# Side-chain substitutions in a minibinder against UPF0235 protein A2384_04735

The starting design was a 63-residue minibinder, two helices joined by a loop, which lay across the strands and adjoining loops of its target, UPF0235 protein A2384_04735. All structures and effects on binding described here came from computational prediction, not from laboratory measurement.

Target sequence: MFDSLIAELAEKGIVRFFVRARPGAQRTEATEKMDDESIKISVAAPPEGGKANAALIKFLAKEFTVPAANVKIVSGKTARMKLVQIRLLGL

Starting design: MTEEEIEAAAKLQVRLMRRFAEENKPYDEELRRRGIEPEPDKEPTEADLARVYREIRAEEEAQ

Here is the predicted structure of the unmutated complex.
Amino acid sequence: MFDSLIAELAEKGIVRFFVRARPGAQRTEATEKMDDESIKISVAAPPEGGKANAALIKFLAKEFTVPAANVKIVSGKTARMKLVQIRLLGL
Amino acid sequence: MTEEEIEAAAKLQVRLMRRFAEENKPYDEELRRRGIEPEPDKEPTEADLARVYREIRAEEEAQ
């Protein structure tokens, strides 16, 4: 589901995309790629207190094979629609 | 990105966030049935988002 974004990351060193987060799920998984370029991700963490954000960052770091520090929620930390930035190198 | 493009992107993101909040209403009801209270969305303002996009522009210019 992330193949095109992973290819963009490898080509450009950085990628940005919208995530439609659904906390409260039993498993953290990407469930759908939307026509508006956002990706729907269910998150196995409670919706409260930034736990869903931490779980989302960990999941994306694993999927993109980057350190967690390279995954940043640049907008929407307190909203379910989030803008995520992933860097291949640095920070 | 020009300042005009930044403002358009911020407005678009606010609109998408509002649409997703509406789509989430049935999902939030399902969470409540499961005993899970949904977290309220704290939507950033257009100004907050414009600031984010300006930061992104500055990072790209520093490459």

On the binder's first helix, Gln13, Leu16 and Met17 covered a patch formed by target Phe18 and Met81. Binder Phe20, Glu23, Asn24, Tyr27 and Asp28 faced a basic cluster of target Arg20, Arg22 and Arg80. The binder's loop ran past target Pro47, Thr78 and Arg80, and its second helix reached target Leu83 and Arg16.

## Step 1. L31A and E37S

With L31A and E37S, the binder was predicted to hold the target more loosely, and the starting design was retained. Binder Leu31 had only grazed target Pro23 and Gly24, as binder Glu37 had target Pro47. The variant could not be placed reliably, which such faint contacts did not readily explain.

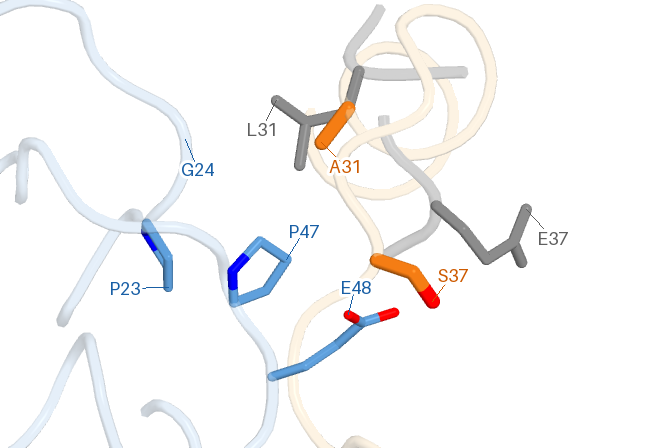
L31A and E37S overlaid on the earlier pose, with old side chains in gray, new ones in orange, and target Pro23, Gly24, Pro47 and Glu48 in blue. The close-ups each come from a single predicted structure, whose polar contacts are dashed; the text counts only contacts that most of the models share.

## Step 2. L16M and E55D

After L16M and E55D, the complex was expected to form more readily, and both were kept. Binder Leu16 had rested on target Phe18; the longer, flexible methionine also reached target Met81, plausibly covering the nonpolar patch more fully. Binder residue 55 made no lasting contact in either form, although its contribution could not be separated.

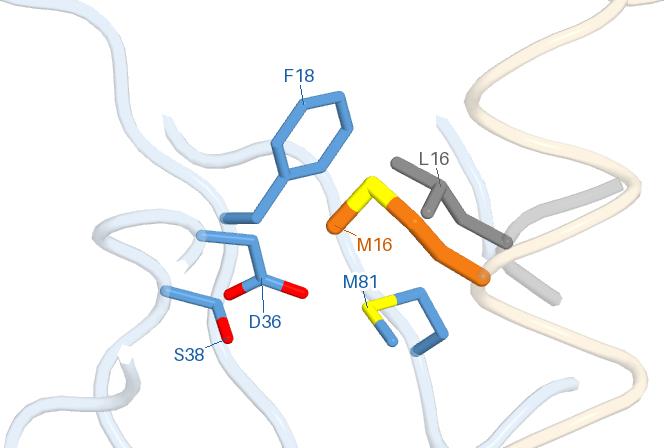
L16M beside target Phe18, Asp36 and Met81.

## Step 3. D41I

The computed verdict on D41I was greatly reduced binding, and it was discarded. In the binder's loop, Asp41 had lain against target Ala79 and held target Arg80 through a salt bridge and a hydrogen bond to its backbone. Isoleucine's side chain can supply neither, and the variant had no dependable pose, suggesting that this arrangement of the loop needed a polar residue there.

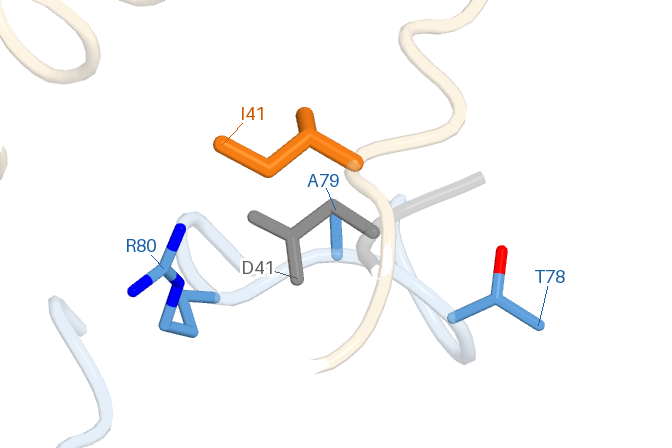
D41I with target Thr78, Ala79 and Arg80.

## Step 4. Y27E, E39R and D41F

Carrying Y27E, E39R and D41F, the binder was predicted to bind far more loosely, so none was kept. Binder Tyr27 had leaned on target Arg22 and bonded to the backbone of target Pro23, while binder Glu39 had bonded to the backbone of target Glu48 and Gly49. No convincing pose emerged. Another nonpolar residue at binder position 41 may have sufficed, but the lost ring and reversed charge were also candidates.

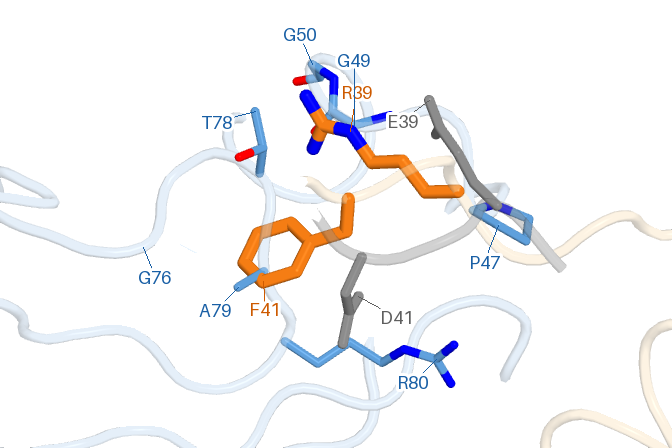
E39R and D41F overlaid on the earlier pose near target Pro47, Gly49, Ala79 and Arg80.

## Step 5. Y27A, I36N, E39D and K42R

Following Y27A, I36N, E39D and K42R, the modelled complex formed far less readily, and the set was dropped. Binder Ile36 and Glu39 had sat against target Pro47, and binder Lys42 had paired its backbone with that of target Thr78. The new pose was uncertain, but removing the ring at binder position 27 and making position 36 polar probably cost packing.

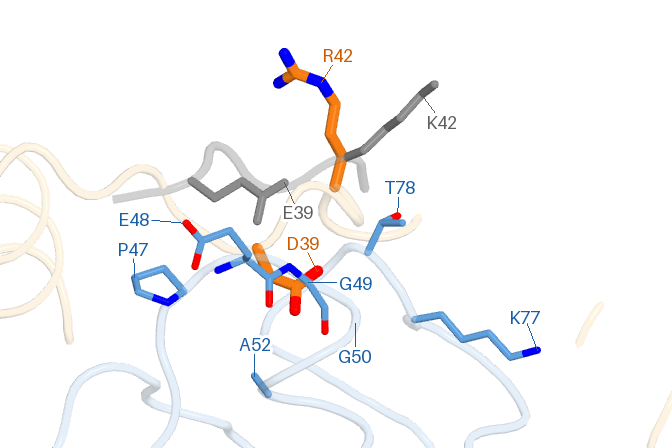
E39D and K42R overlaid on the earlier pose near target Pro47, Glu48, Lys77 and Thr78.

## Step 6. Q13M, N24I, R34Y and E43D

For Q13M, N24I, R34Y and E43D, the prediction was much weaker binding, leaving the best design so far unchanged. Binder Gln13, Asn24 and Arg34 had hydrogen-bonded to target Ser75, Arg22 and the Gly24 backbone, respectively, whereas binder Glu43 only brushed target Ala79. Losing those bonds may have mattered, but the variant found no reliable position and no single cause could be assigned.

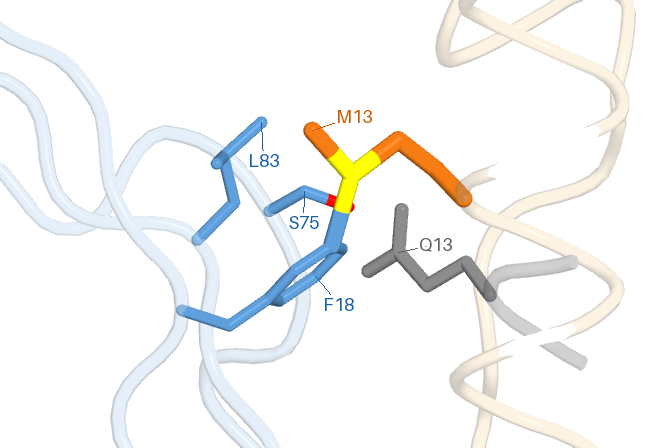
Q13M among target Phe18, Ser75 and Leu83.

## Step 7. Q13M, F20Q, E39M and E59F

With Q13M, F20Q, E39M and E59F, the binder was predicted to bind more tightly, in a shifted pose, and all four were carried forward. Binder Met13 gave up the hydrogen bond to target Ser75 but nestled among target Phe18, Ser75, Met81 and Lys82. Binder Gln20 kept only target Met81 from the phenylalanine's broad footprint. On the second helix, Phe59 exchanged a salt bridge with target Arg87 for packing against target Lys72, Val74 and Gln85.

In the binder's loop, Met39 stayed on target Pro47, released target Glu48 and Gly49, and reached target Ala79 and Arg80, bonding to the latter through its own backbone. Binder Asp41 lost its hydrogen bond to target Arg80, and binder Lys42 its backbone pairing with target Thr78. The added nonpolar packing plausibly outweighed these losses, though no substitution was isolated.

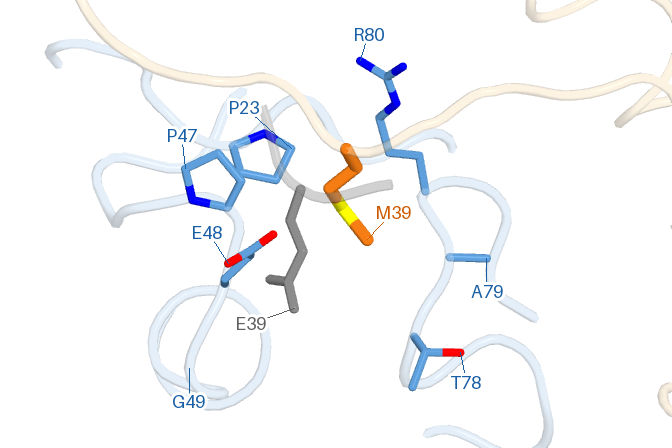
E39M with target Pro23, Pro47, Ala79 and Arg80.

## Step 8. R34T, M39L and I56K

After R34T, M39L and I56K, the complex was expected to form far less readily, and the variant, which lacked a credible pose, was rejected. Threonine was probably too short to reproduce the bond from binder Arg34 to the target Gly24 backbone. Branched leucine may have fitted less well than binder Met39, and lysine put a charge where binder Ile56 had covered target Val74 and Leu83.

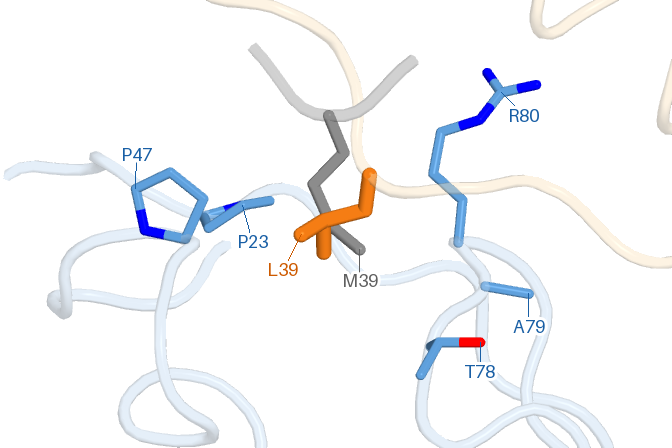
M39L near target Pro23, Pro47, Ala79 and Arg80.

## Step 9. D28S

The modelled verdict on D28S was reduced binding, so aspartate stayed. On the binder's first helix, Asp28 had formed a salt bridge with target Arg80, whereas neutral serine found no stable partner, implying that the charge mattered. Binder Gln20 gained contact with target Arg20, but binder Tyr27 lost its bond to the target Ala25 backbone and binder Ile36 left target Pro47.

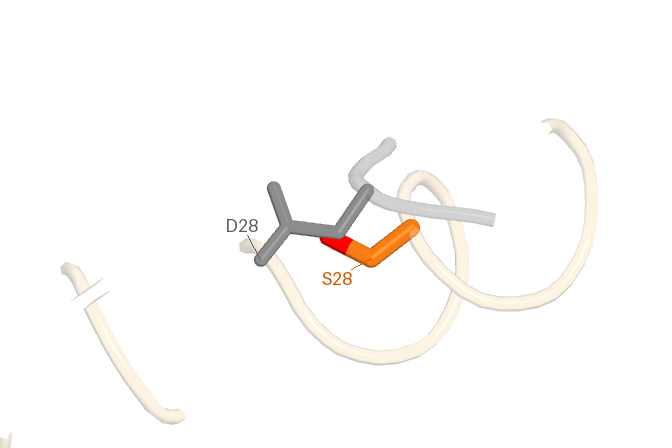
D28S, with the old binder laid onto the new pose.

## Step 10. A9Y, M39D and P40Y

Bearing A9Y, M39D and P40Y, the binder was predicted to bind more loosely, and none was adopted. Both tyrosines added packing, binder Tyr9 against target Arg16, Phe18 and Leu83, and binder Tyr40 against target Arg80. However, binder Asp39 retained only target Pro47, and binder Tyr27 lost bonds to the target backbone at Arg22 and Ala25. Those losses may have exceeded what the new rings supplied.

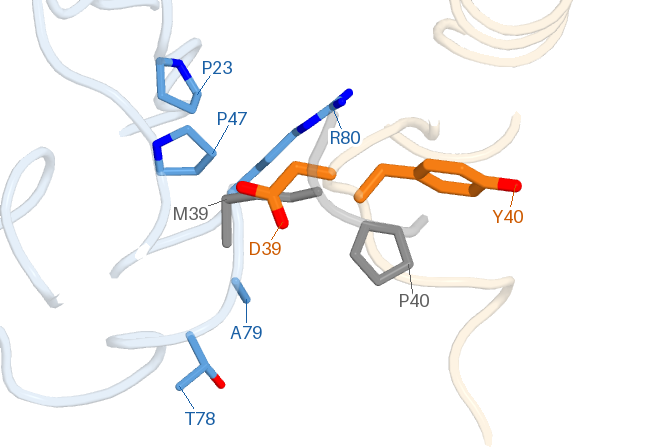
M39D and P40Y beside target Pro23, Pro47, Ala79 and Arg80.

## Step 11. E29A and V52I

With E29A and V52I, the computed complex formed about as readily as before, and the best design so far stood. Binder residue 29 had no persistent contact in either form, and residue 52 merely skimmed target Ser75. Elsewhere, changes may have cancelled: binder Glu23 paired with target Lys40 but approached the like charge of target Glu32, and binder Asp41 lost its salt bridge to target Arg80.

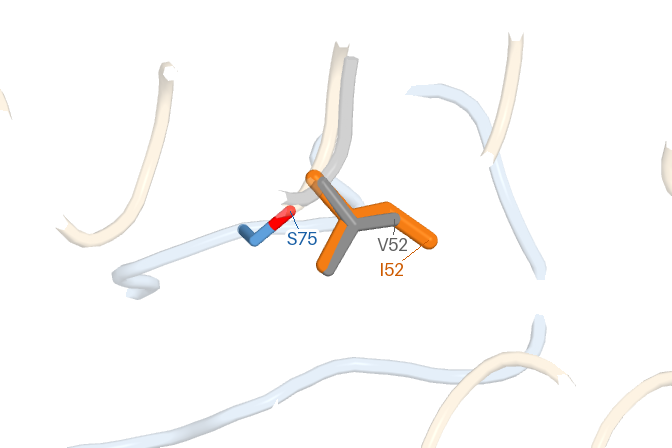
V52I next to target Ser75.

## Step 12. D55E

The prediction for D55E was essentially unchanged binding, and it was not taken up. Binder Asp55, on the second helix, by now hydrogen-bonded to target Ser75. The longer glutamate preserved that bond and also reached the target Gly76 backbone, while binder Gln63 bonded to target Gln85. Such polar contacts compete with water, which may explain why they added little.

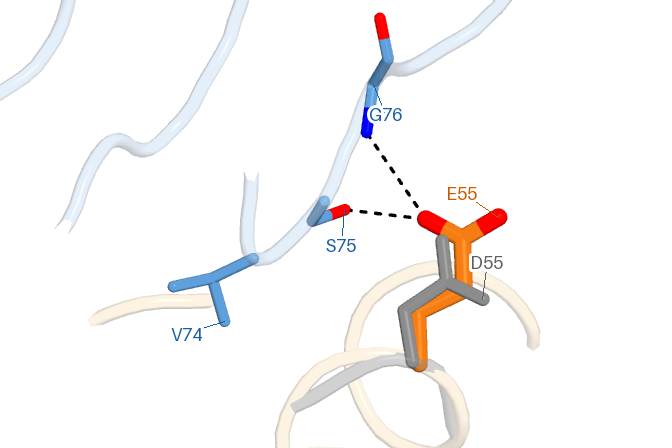
D55E with target Val74, Ser75 and Gly76.

## Step 13. A9L, K11E and D41N

With A9L, K11E and D41N, the binder was predicted to grip more tightly and became the best design so far. Binder Ala9 had scarcely reached target Phe18, whereas leucine settled against both it and target Leu83, a likely but unisolated source of the gain. Binder residue 11 remained without a steady contact. Binder Asn41 surrendered the salt bridge to target Arg80, a loss perhaps tolerated here, unlike in step 3, because asparagine is polar and the pose had shifted.

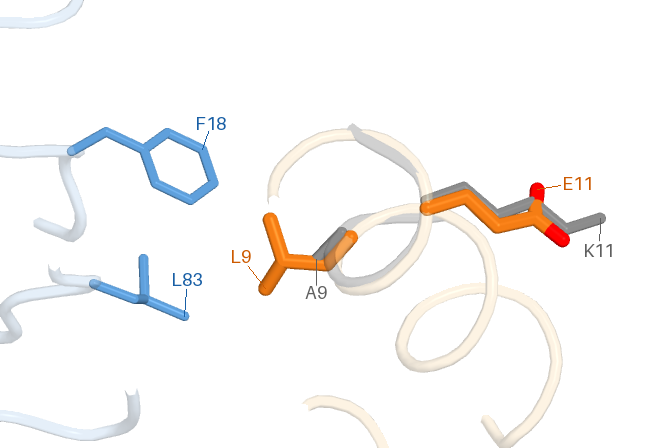
A9L and K11E, shown with target Phe18 and Leu83.

## Step 14. L31F

After L31F, the complex was expected to form far less readily, and leucine was retained. Binder Leu31 had rested on target Gly24, but phenylalanine made no lasting contact. Hydrogen bonds to the target backbone also disappeared, from binder Tyr27 to Arg22 and Pro23, and from binder Arg34 to Gly24. The bulky ring apparently kept this end of the helix from seating against the target loop.

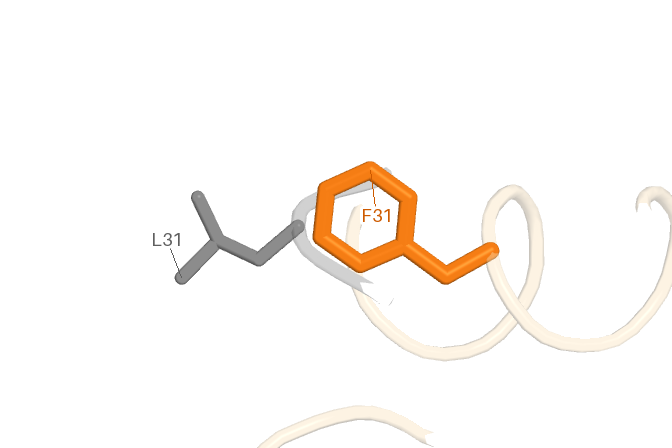
L31F, with the old binder superimposed on the new pose.

## Step 15. M17T, N24Q and D55L

The computed verdict on M17T, N24Q and D55L was sharply reduced binding, and all were discarded. Binder Met17 had lain against target Met81, binder Asn24 against target Arg80, and binder Asp55 had bonded to target Ser75. Threonine offers less nonpolar reach, glutamine needs more room and leucine's side chain cannot hydrogen-bond, but without a trustworthy pose these remained only possible causes.

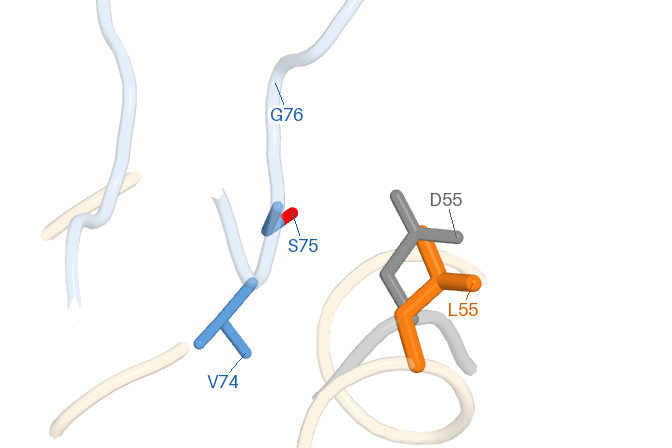
D55L near target Val74, Ser75 and Gly76.

## Step 16. R15E, E23D and V52I

Given R15E, E23D and V52I, the binder was predicted to bind more tightly, and all three were kept. Binder Glu23 had formed a salt bridge with target Arg20; the shorter aspartate paired with target Arg22 and Lys40 as well. Binder residue 15 had no stable contact, though its charge reversal may have suited this basic surface, and Ile52 still only grazed target Ser75. The wider salt-bridge network seemed the likeliest explanation, but E23D was not tested alone.

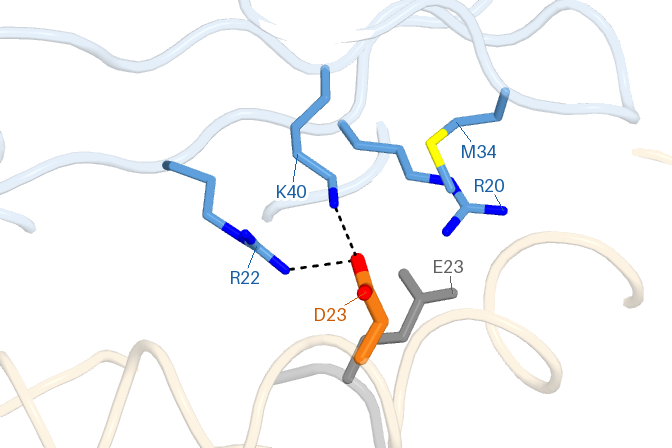
E23D among target Arg20, Arg22, Met34 and Lys40.

## Step 17. N24D

Following N24D, the modelled complex formed more readily, and the substitution was kept. Binder Asn24 had simply rested against target Arg80. Aspartate preserved that packing and added salt bridges to target Arg22 and Arg80. Binder Gln20 and Asn41 also closed on target Arg80, although binder Tyr27 lost its bond to the target Arg22 backbone. Charge without extra bulk apparently suited this site, where isoleucine and glutamine had appeared only in unfavorable combinations.

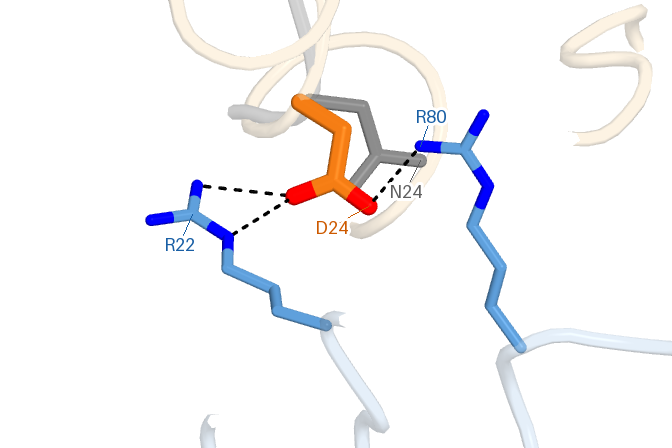
N24D with target Arg22 and Arg80.

## The resulting design and the target's preferences

The design from step 17 was the best overall, with a confidently modelled interface and far stronger predicted binding than the start. It carried A9L, K11E, Q13M, R15E, L16M, F20Q, E23D, N24D, E39M, D41N, V52I, E55D and E59F.

Final design: MTEEEIEALAELMVEMMRRQAEDDKPYDEELRRRGIEPMPNKEPTEADLARIYRDIRAFEEAQ

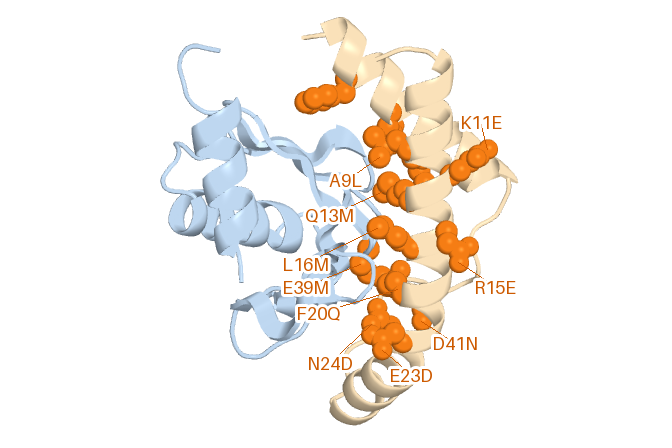
The whole final complex, with the target in pale blue, the binder in pale orange and side chains that differ from the start as orange spheres.

The predictions favored short acidic side chains at binder positions 23, 24 and 28, facing target Arg20, Arg22, Lys40 and Arg80; single substitutions supported this at 24 and 28. They also favored leucine or methionine at binder positions 9, 13, 16 and 17 over target Phe18, Met81 and Leu83, methionine at 39 between target Pro47 and Arg80, and phenylalanine at 59 near target Val74, although this evidence came from combined substitutions. Binder Tyr27, Leu31 and Arg34 held the target segment from Arg22 to Ala25, and either acidic residue served at binder position 55.

On the binder, the predictions most directly disfavored a bulky ring at 31, loss of the charge at 28 and, at least in the earlier pose, a nonpolar residue at 41. Less certainly, they argued against removing the tyrosine at 27 or the arginine at 34, and against placing a charge at the nonpolar position 56.